Interviewer: What is the starting design, and how does it sit on its target, a DUF1090 domain-containing protein from Pseudomonadaceae?

The target sequence is: MMPLMSYSNAIDQGVPTMNAKQHLLIAVTLCAMPALASEPLESLCQQKAEEIQRQLEIAEQAQNRGQVAGLTRALQGVQHNCSNEQLLNDAAREVREHTAEVREREAELSEAERSGDAEDVRKRTAKLEEAVEELEASRQALQALEAAQ

The starting minibinder, 92 residues long, is: DIEKSKERIRETLFDLLEVASKDPSNVEAFQKLARQARKEFAVLEKLIEEALESGDPELTREADVAALFLILAQQRLENLQELFEEARAKRQ

Structure prediction before any mutation:
């Protein structure tokens, strides 16, 4: 259970402490099969490419030309520029970006509170809560990538 | 339930803002609402703990969002207390 009073440390670091548990589970499971640890890392990019290929096939069958073009560009990007390190770095960057957004929305809410504008406070409260949802989604996405190693 | 608890906290924090902005001489009203907010924080904290212990992935995600909500709500209470004290000092 994460201490509620320490959220700034969790937000500043951007990643919960699951890395230690993830490494222990992988080490225990994979001690007899070290090559399998390398294969899960490569398989992140392969899984992403396979997912895009499935979506591309669906878009082609539906004759959705815009989606076909977009998915083709996405597939080429993954085939050319994907590594498991790149996927992890991109996910960690998103967590940092959403963390900064939460801080910005918090500052905007504080300013609205100082002005006494009740409608602005309501709007900034909703914006802050939306940013919190996005941050937690990006943290969960990073955790899922880390667990797949 | 977590969402009802979050709504009660939003309402109490908004009421605190209104006292600080419109009636800063009313120390008793502000202090009563601040105590109410702290009780509501404790209720949400218990709901979060129960959801995390359930093992249900959907409840766990809801609890993780609510935990960050609660931390930010506690910071908002501190900010509102500062606003209240500043508004009182201006009235004197």
């Amino acid at each position: 259970m994460m201490p509620l009073m320490s959220y700034s440390n969790a937000i500043d670091q951007g990643v919960p402490t699951m890395n230690a548990k993830q490494h222990l589970l992988i080490a225990v499971t994979l001690c007899a099969m070290p090559a399998l640890a390398s294969e899960p890392l490569e398989s992140l990019c392969q899984q992403k490419a396979e997912e895009i290929q499935r979506q591309l096939e669906i878009a082609e069958q539906a004759q959705n030309r815009g989606q076909v073009a977009g998915l083709t560009r996405a597939l080429q990007g993954v085939q050319h520029n994907c590594s498991n390190e790149q996927l992890l770095n991109d996910a960690a960057r998103e967590v940092r970006e959403h963390t900064a957004e939460v801080r910005e929305r918090e500052a905007e809410l504080s300013e609205a509170e100082r002005s006494g504008d009740a409608e602005d406070v309501r709007k900034r409260t909703a914006k802050l809560e939306e940013a919190v949802e996005e941050l937690e989604a990006s943290r969960q996405a990073l955790q899922a990538l880390e667990a797949a190693q | 339930d977590i969402e009802k608890s979050k709504e009660r906290i939003r309402e109490t924090l908004f009421d605190l803002l209104e006292v600080a902005s419109k009636d800063p001489s009313n120390v008793e009203a502000f202090q009563k609402l601040a105590r109410q907010a702290r009780k509501e924080f404790a209720v949400l904290e218990k709901l979060i703990e129960e959801a995390l212990e359930s093992g249900d992935p959907e409840l766990t995600r809801e609890a993780d969002v609510a935990a960050l909500f609660l931390i930010l709500a506690q910071q908002r209470l501190e900010n509102l207390q500062e606003l209240f004290e500043e508004a009182r000092a201006k009235r004197q």

Designer: Every structure and outcome here is a prediction, with no measurement behind it. The binder's third helix supplies most of the interface. Its L68 rests against target I11 and V132, its I71 against Y7, and its L72 against L128. Farther along, binder R76 and E86 form salt bridges with target E113 and R114, respectively.

From the first helix, binder R10 pairs with target E129, F14 lies against A118 and R122, and L17 meets E113 and V121. The second helix reaches the target's N-terminus.

Interviewer: How does Q75M+L83Q, on the third helix, compare with the start?

Designer: It is expected to be a far weaker binder. Originally, binder Q75 only brushes target E106, while L83 lies against target E113 and R114. The candidate has no reliable placement, so its contacts cannot be read. A polar glutamine may cover the carbon stems of those charged side chains less well than leucine, but either mutation could be responsible.

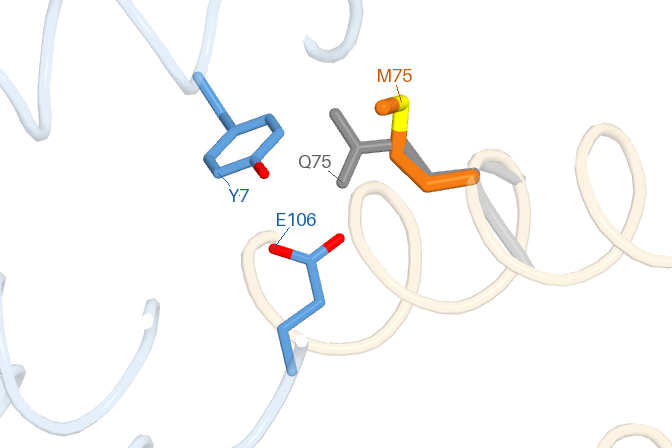
Q75M overlaid on the earlier pose, with the old side chain gray, the new one orange, and target Y7 and E106 blue. Each close-up shows one of several predicted models, with close polar atoms joined by dashes; a bond that most other predictions lack is treated as absent in the text.

Interviewer: What about K6N, in the first helix?

Designer: It is about level with the start by the score. Lysine and asparagine both just graze target E129, so removing the charge probably costs little. Binder F69 gains contact with target V132, and L72 with target E106, without a clear benefit. The start remains the current lead.

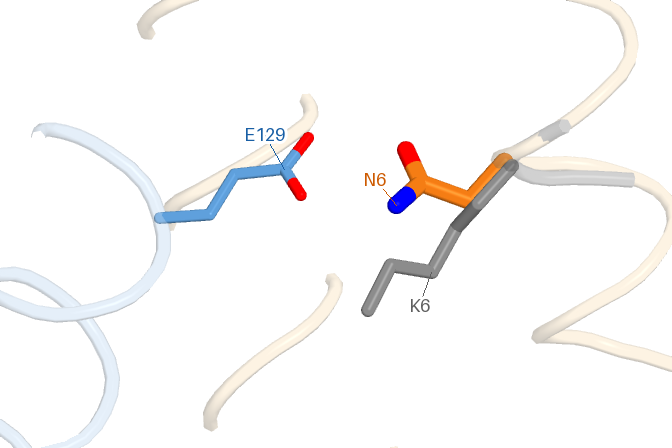
K6N beside target E129.

Interviewer: And I71W+R76F, back on the third helix?

Designer: That pair is computed to be strongly unfavorable. In the current lead, I71 sits against target Y7, while R76 lies along target L109 and pairs with E113. The candidate cannot be placed with confidence. Phenylalanine cannot make that salt bridge, and tryptophan may be too bulky beside Y7, though the two effects cannot be separated.

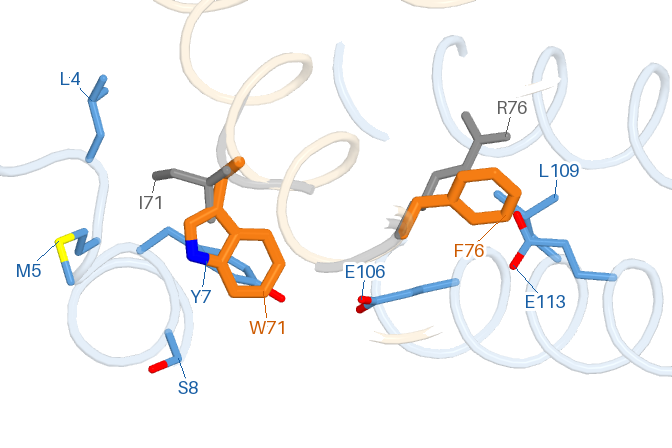
I71W+R76F overlaid on the earlier pose, with target residues including Y7, L109 and E113.

Interviewer: What happens with L68S+R76Y on the same helix?

Designer: A much weaker binder is expected, again with no dependable pose. Serine is small and polar, so it would probably leave target I11 and V132 without the cover that L68 gives them. Tyrosine at 76 has no positive charge to offer target E113. Either loss could account for the result.

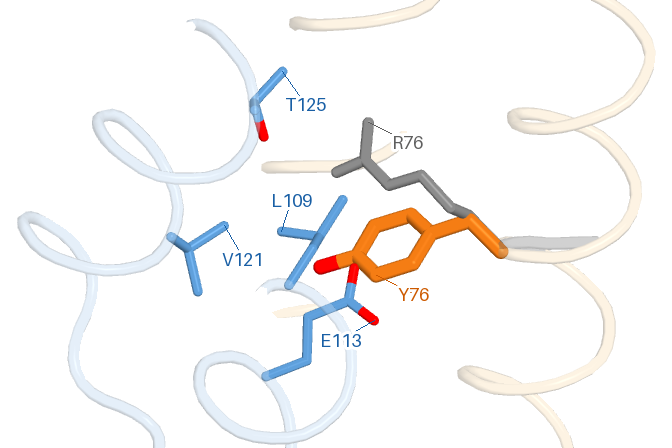
R76Y overlaid on the earlier pose, near target L109, E113, V121 and T125.

Interviewer: What does F69K do on the third helix?

Designer: It is far inferior by the score, so the start is still the current lead. Binder F69 rests on target E129. The lysine keeps that contact, adds V132 and forms a salt bridge with E133, while binder L72 picks up target E106. These contacts do not explain the loss. One possibility is that taking water away from a lysine here costs more than its salt bridge repays.

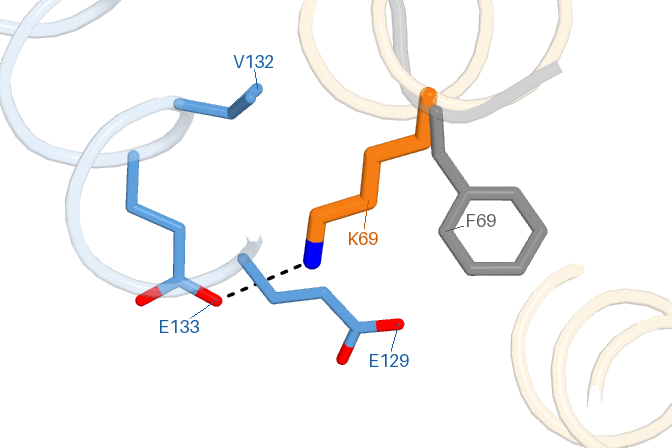
F69K with target E129, V132 and E133.

Interviewer: How does D64N+F69N fare?

Designer: It is expected to be a stronger binder and becomes the current lead. On the third helix, D64 presses against target E136, putting two negative charges together. Asparagine has nearly the same shape but is neutral, and it keeps the contact while adding a hydrogen bond to E136. At 69, the ring that lay on target E129 gives way to a side chain that only skims E129 and V132, and the binder settles differently. Relief of charge repulsion is a plausible cause, but neither mutation appears alone, so the credit belongs to the pair.

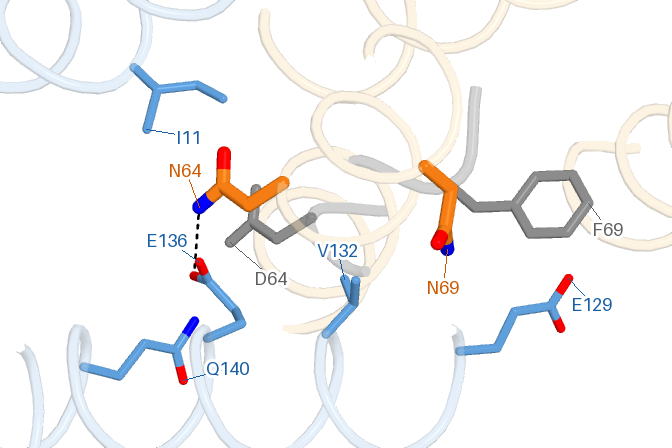
D64N+F69N with target I11, E129, V132, E136 and Q140.

Interviewer: With both carried forward, what does N69K do?

Designer: It is computed to be highly unfavorable, and N69 stays. In place of asparagine's light touch, lysine lies against target E129 and V132 and bridges to E133, with a change in pose. Lysine thus does badly whether it replaces phenylalanine or asparagine. That fits a penalty for partly burying its charge, and it shows that an added salt bridge need not improve a design.

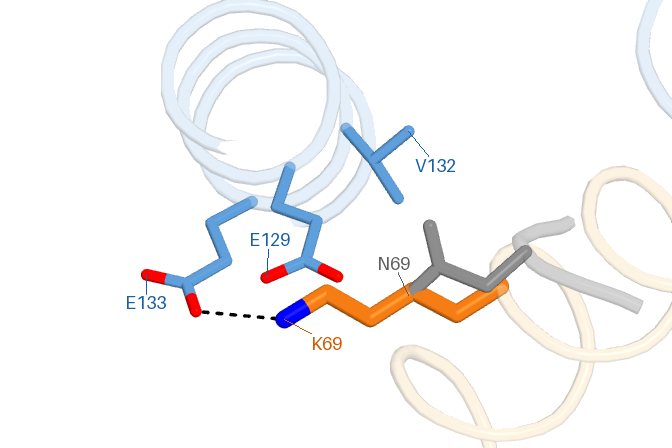
N69K beside target E129, V132 and E133.

Interviewer: What about R10K+E49M, on the first and second helices?

Designer: The pair is computed to be roughly neutral and is not kept. Lysine at 10 preserves both the packing and the salt bridge that arginine makes with target E129. Binder E49 grazes target M1, whereas methionine grazes target L25 and V28 in a shifted pose. Binder I71 gains target I26, and V65 loses target E133. Either positive side chain seems able to serve at 10.

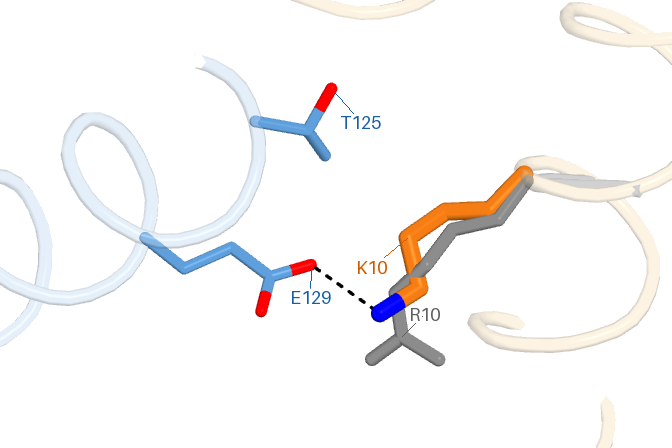
R10K with target T125 and E129, the earlier binder overlaid on the new pose.

Interviewer: And E49K on its own?

Designer: Predicted binding is essentially unchanged, and so is the current lead. Glutamate has only a marginal contact with target M1, and lysine has no consistent partner. Since even a charge reversal makes little difference, this position probably contributes little.

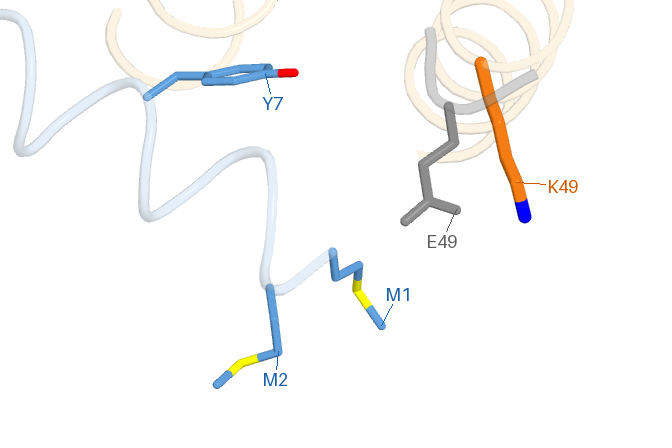
E49K with target M1, M2 and Y7.

Interviewer: What does Q75R do on the third helix?

Designer: It is superior by the score and becomes the current lead. Glutamine scarcely reaches target E106, but the longer, positive arginine forms salt bridges with both D12 and E106, linking two parts of the target that are distant in sequence. Nearby, binder N69 gains packing against target V132, L72 against V102, and L80 against E113. The match between arginine and this acidic pair is the likely source of the gain.

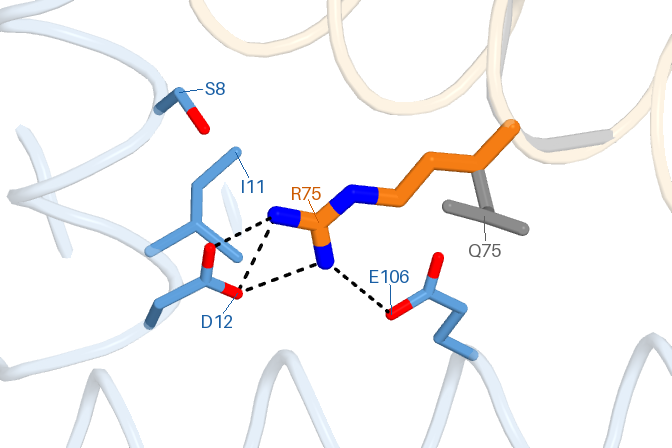
Q75R with target S8, I11, D12 and E106, the earlier binder overlaid on the new pose.

Interviewer: From there, how does I48W+R75Y compare?

Designer: It is expected to be a far weaker binder. On the second helix, I48 rests against target M2, while tryptophan finds no lasting contact. Tyrosine at 75 gives up both salt bridges and merely brushes target P16. The binder moves, and its L80 leaves target E113. The lost charge pairing probably matters, though the tryptophan may add to the damage.

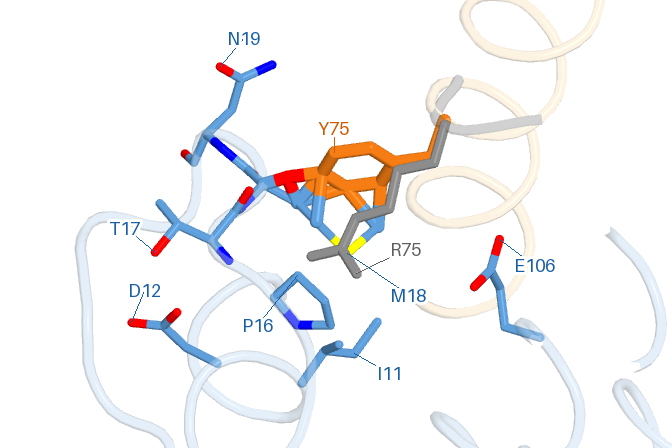
R75Y with target residues including D12, P16 and E106.

Interviewer: And R75Y+E86F?

Designer: This candidate is also far inferior by the score. Tyrosine now lies against target E106 but cannot replace the salt bridges to D12 and E106. Toward the end of the third helix, E86 loses its pairing with target R114, and phenylalanine finds no steady partner. The pose changes, and binder N69 loses target V132. Both tyrosine candidates lack R75, which points to its value, although each carries a second mutation.

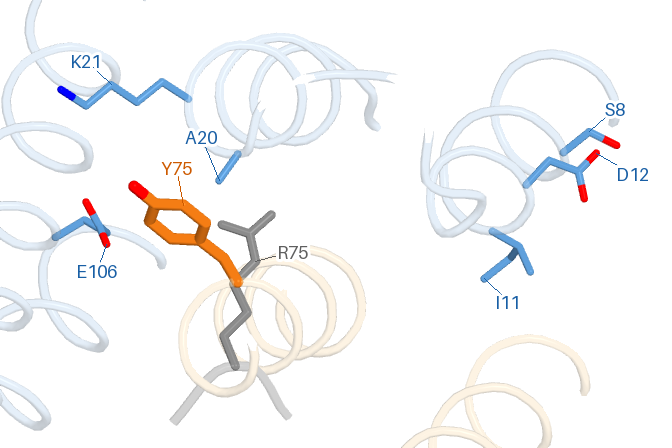
R75Y with target residues including S8, I11, D12 and E106.

Interviewer: What about L17F, in the first helix?

Designer: It ties with the current lead, or nearly so, and is not carried forward. Leucine touches target E113 and V121, and the larger ring keeps both while reaching G116 and A118. Binder L83 gains target E113, but R10 stops packing on target E129. There appears to be room for a ring, with no net reward for filling it.

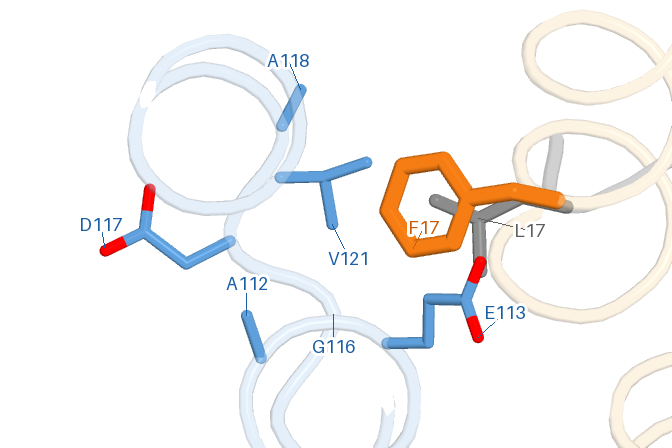
L17F with target residues including E113, G116, A118 and V121.

Interviewer: How does L17F+N64S do?

Designer: It is expected to bind about as well as the current lead, which stays. The ring makes the same contacts as before, with the same changes at binder L83 and R10. In the current lead, N64 packs against and hydrogen-bonds to both target Y7 and E136. Serine keeps only the packing on E136, and binder L72 loses target E106. Those hydrogen bonds therefore seem dispensable, at least alongside F17, and being small, polar and uncharged may matter more at 64.

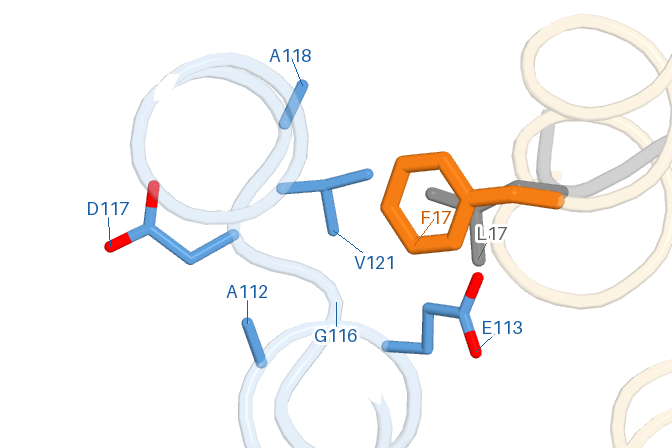
L17F beside target A112, E113, G116, D117, A118 and V121.

Interviewer: What happens with Q74I+E86D on the third helix?

Designer: The computed effect is negligible, and neither mutation is kept. Binder Q74 has no regular contact, and isoleucine only just reaches target L4. Aspartate at 86, a carbon shorter than glutamate, loses the salt bridge to target R114. That suggests the bridge is worth little, and that R75Y may be the larger problem in R75Y+E86F.

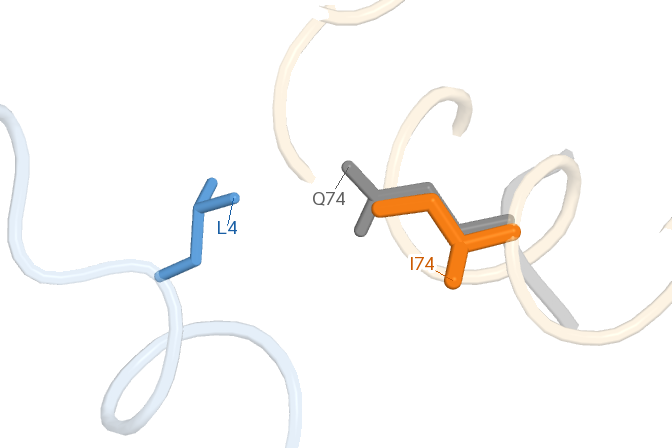
Q74I near target L4.

Interviewer: And N64L+L70V, on that helix too?

Designer: That is computed to be unfavorable. Leucine at 64 still lies against target E136 but loses Y7 and both hydrogen bonds. Valine at 70 drops a faint contact with target L4, and binder N69 loses target V132. Serine loses the same hydrogen bonds without evident cost, so the trouble may be a greasy side chain beside a charged glutamate, or it may be valine, which suits a helix less well than leucine.

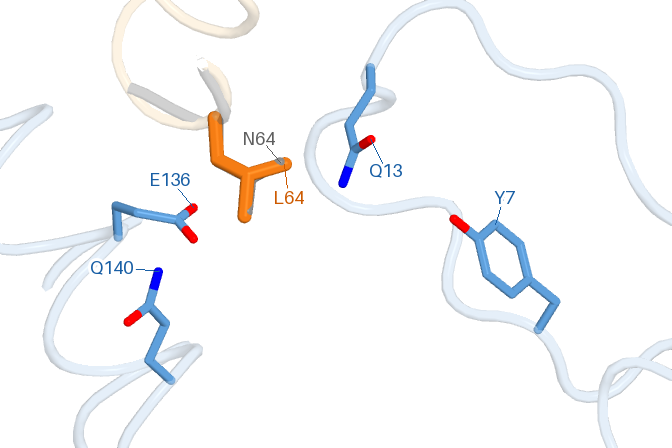
N64L with target Y7, Q13, E136 and Q140.

Interviewer: Which design comes out best overall?

Designer: The one carrying D64N+F69N+Q75R. It is expected to be a far stronger binder than the start, and its interface is predicted with confidence.

Its sequence is: DIEKSKERIRETLFDLLEVASKDPSNVEAFQKLARQARKEFAVLEKLIEEALESGDPELTREANVAALNLILAQRRLENLQELFEEARAKRQ

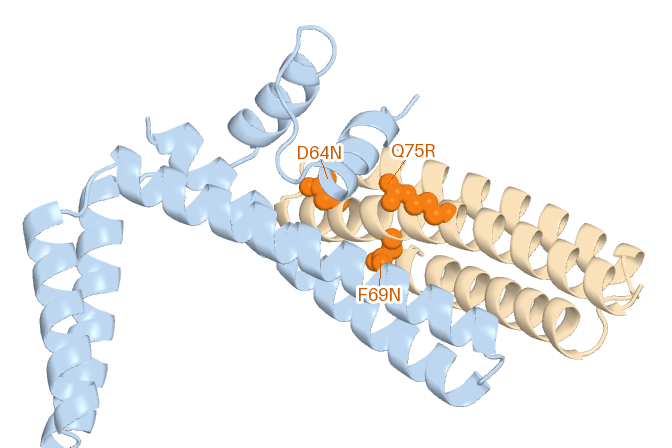
The whole final complex, with the target pale blue, the binder pale orange, and binder N64, N69 and R75 as orange spheres.

Interviewer: So what does this target want from a binder?

Designer: The predictions favor a helix with a hydrophobic center and a rim suited to an acidic surface. Binder L68, I71 and L72 form that center, against target Y7, I11, V102, L128 and V132. F14 and L17 add a patch around target A118 and V121, with phenylalanine also tolerated at 17.

Around them, the predictions favor arginine at 75 for target D12 and E106, probably arginine at 76 for E113, and arginine or lysine at 10 for E129. Beside target E136, position 64 does best with a neutral polar residue, accompanied by asparagine at 69. Positions 6, 49 and 74 look tolerant, as does shortening E86.

The clearest thing to avoid is lysine at 69, despite its salt bridge. Aromatic residues at 75 or 76, serine at 68, tryptophan at 71, glutamine at 83 and leucine at 64 are also suspect, although each is seen only alongside another mutation.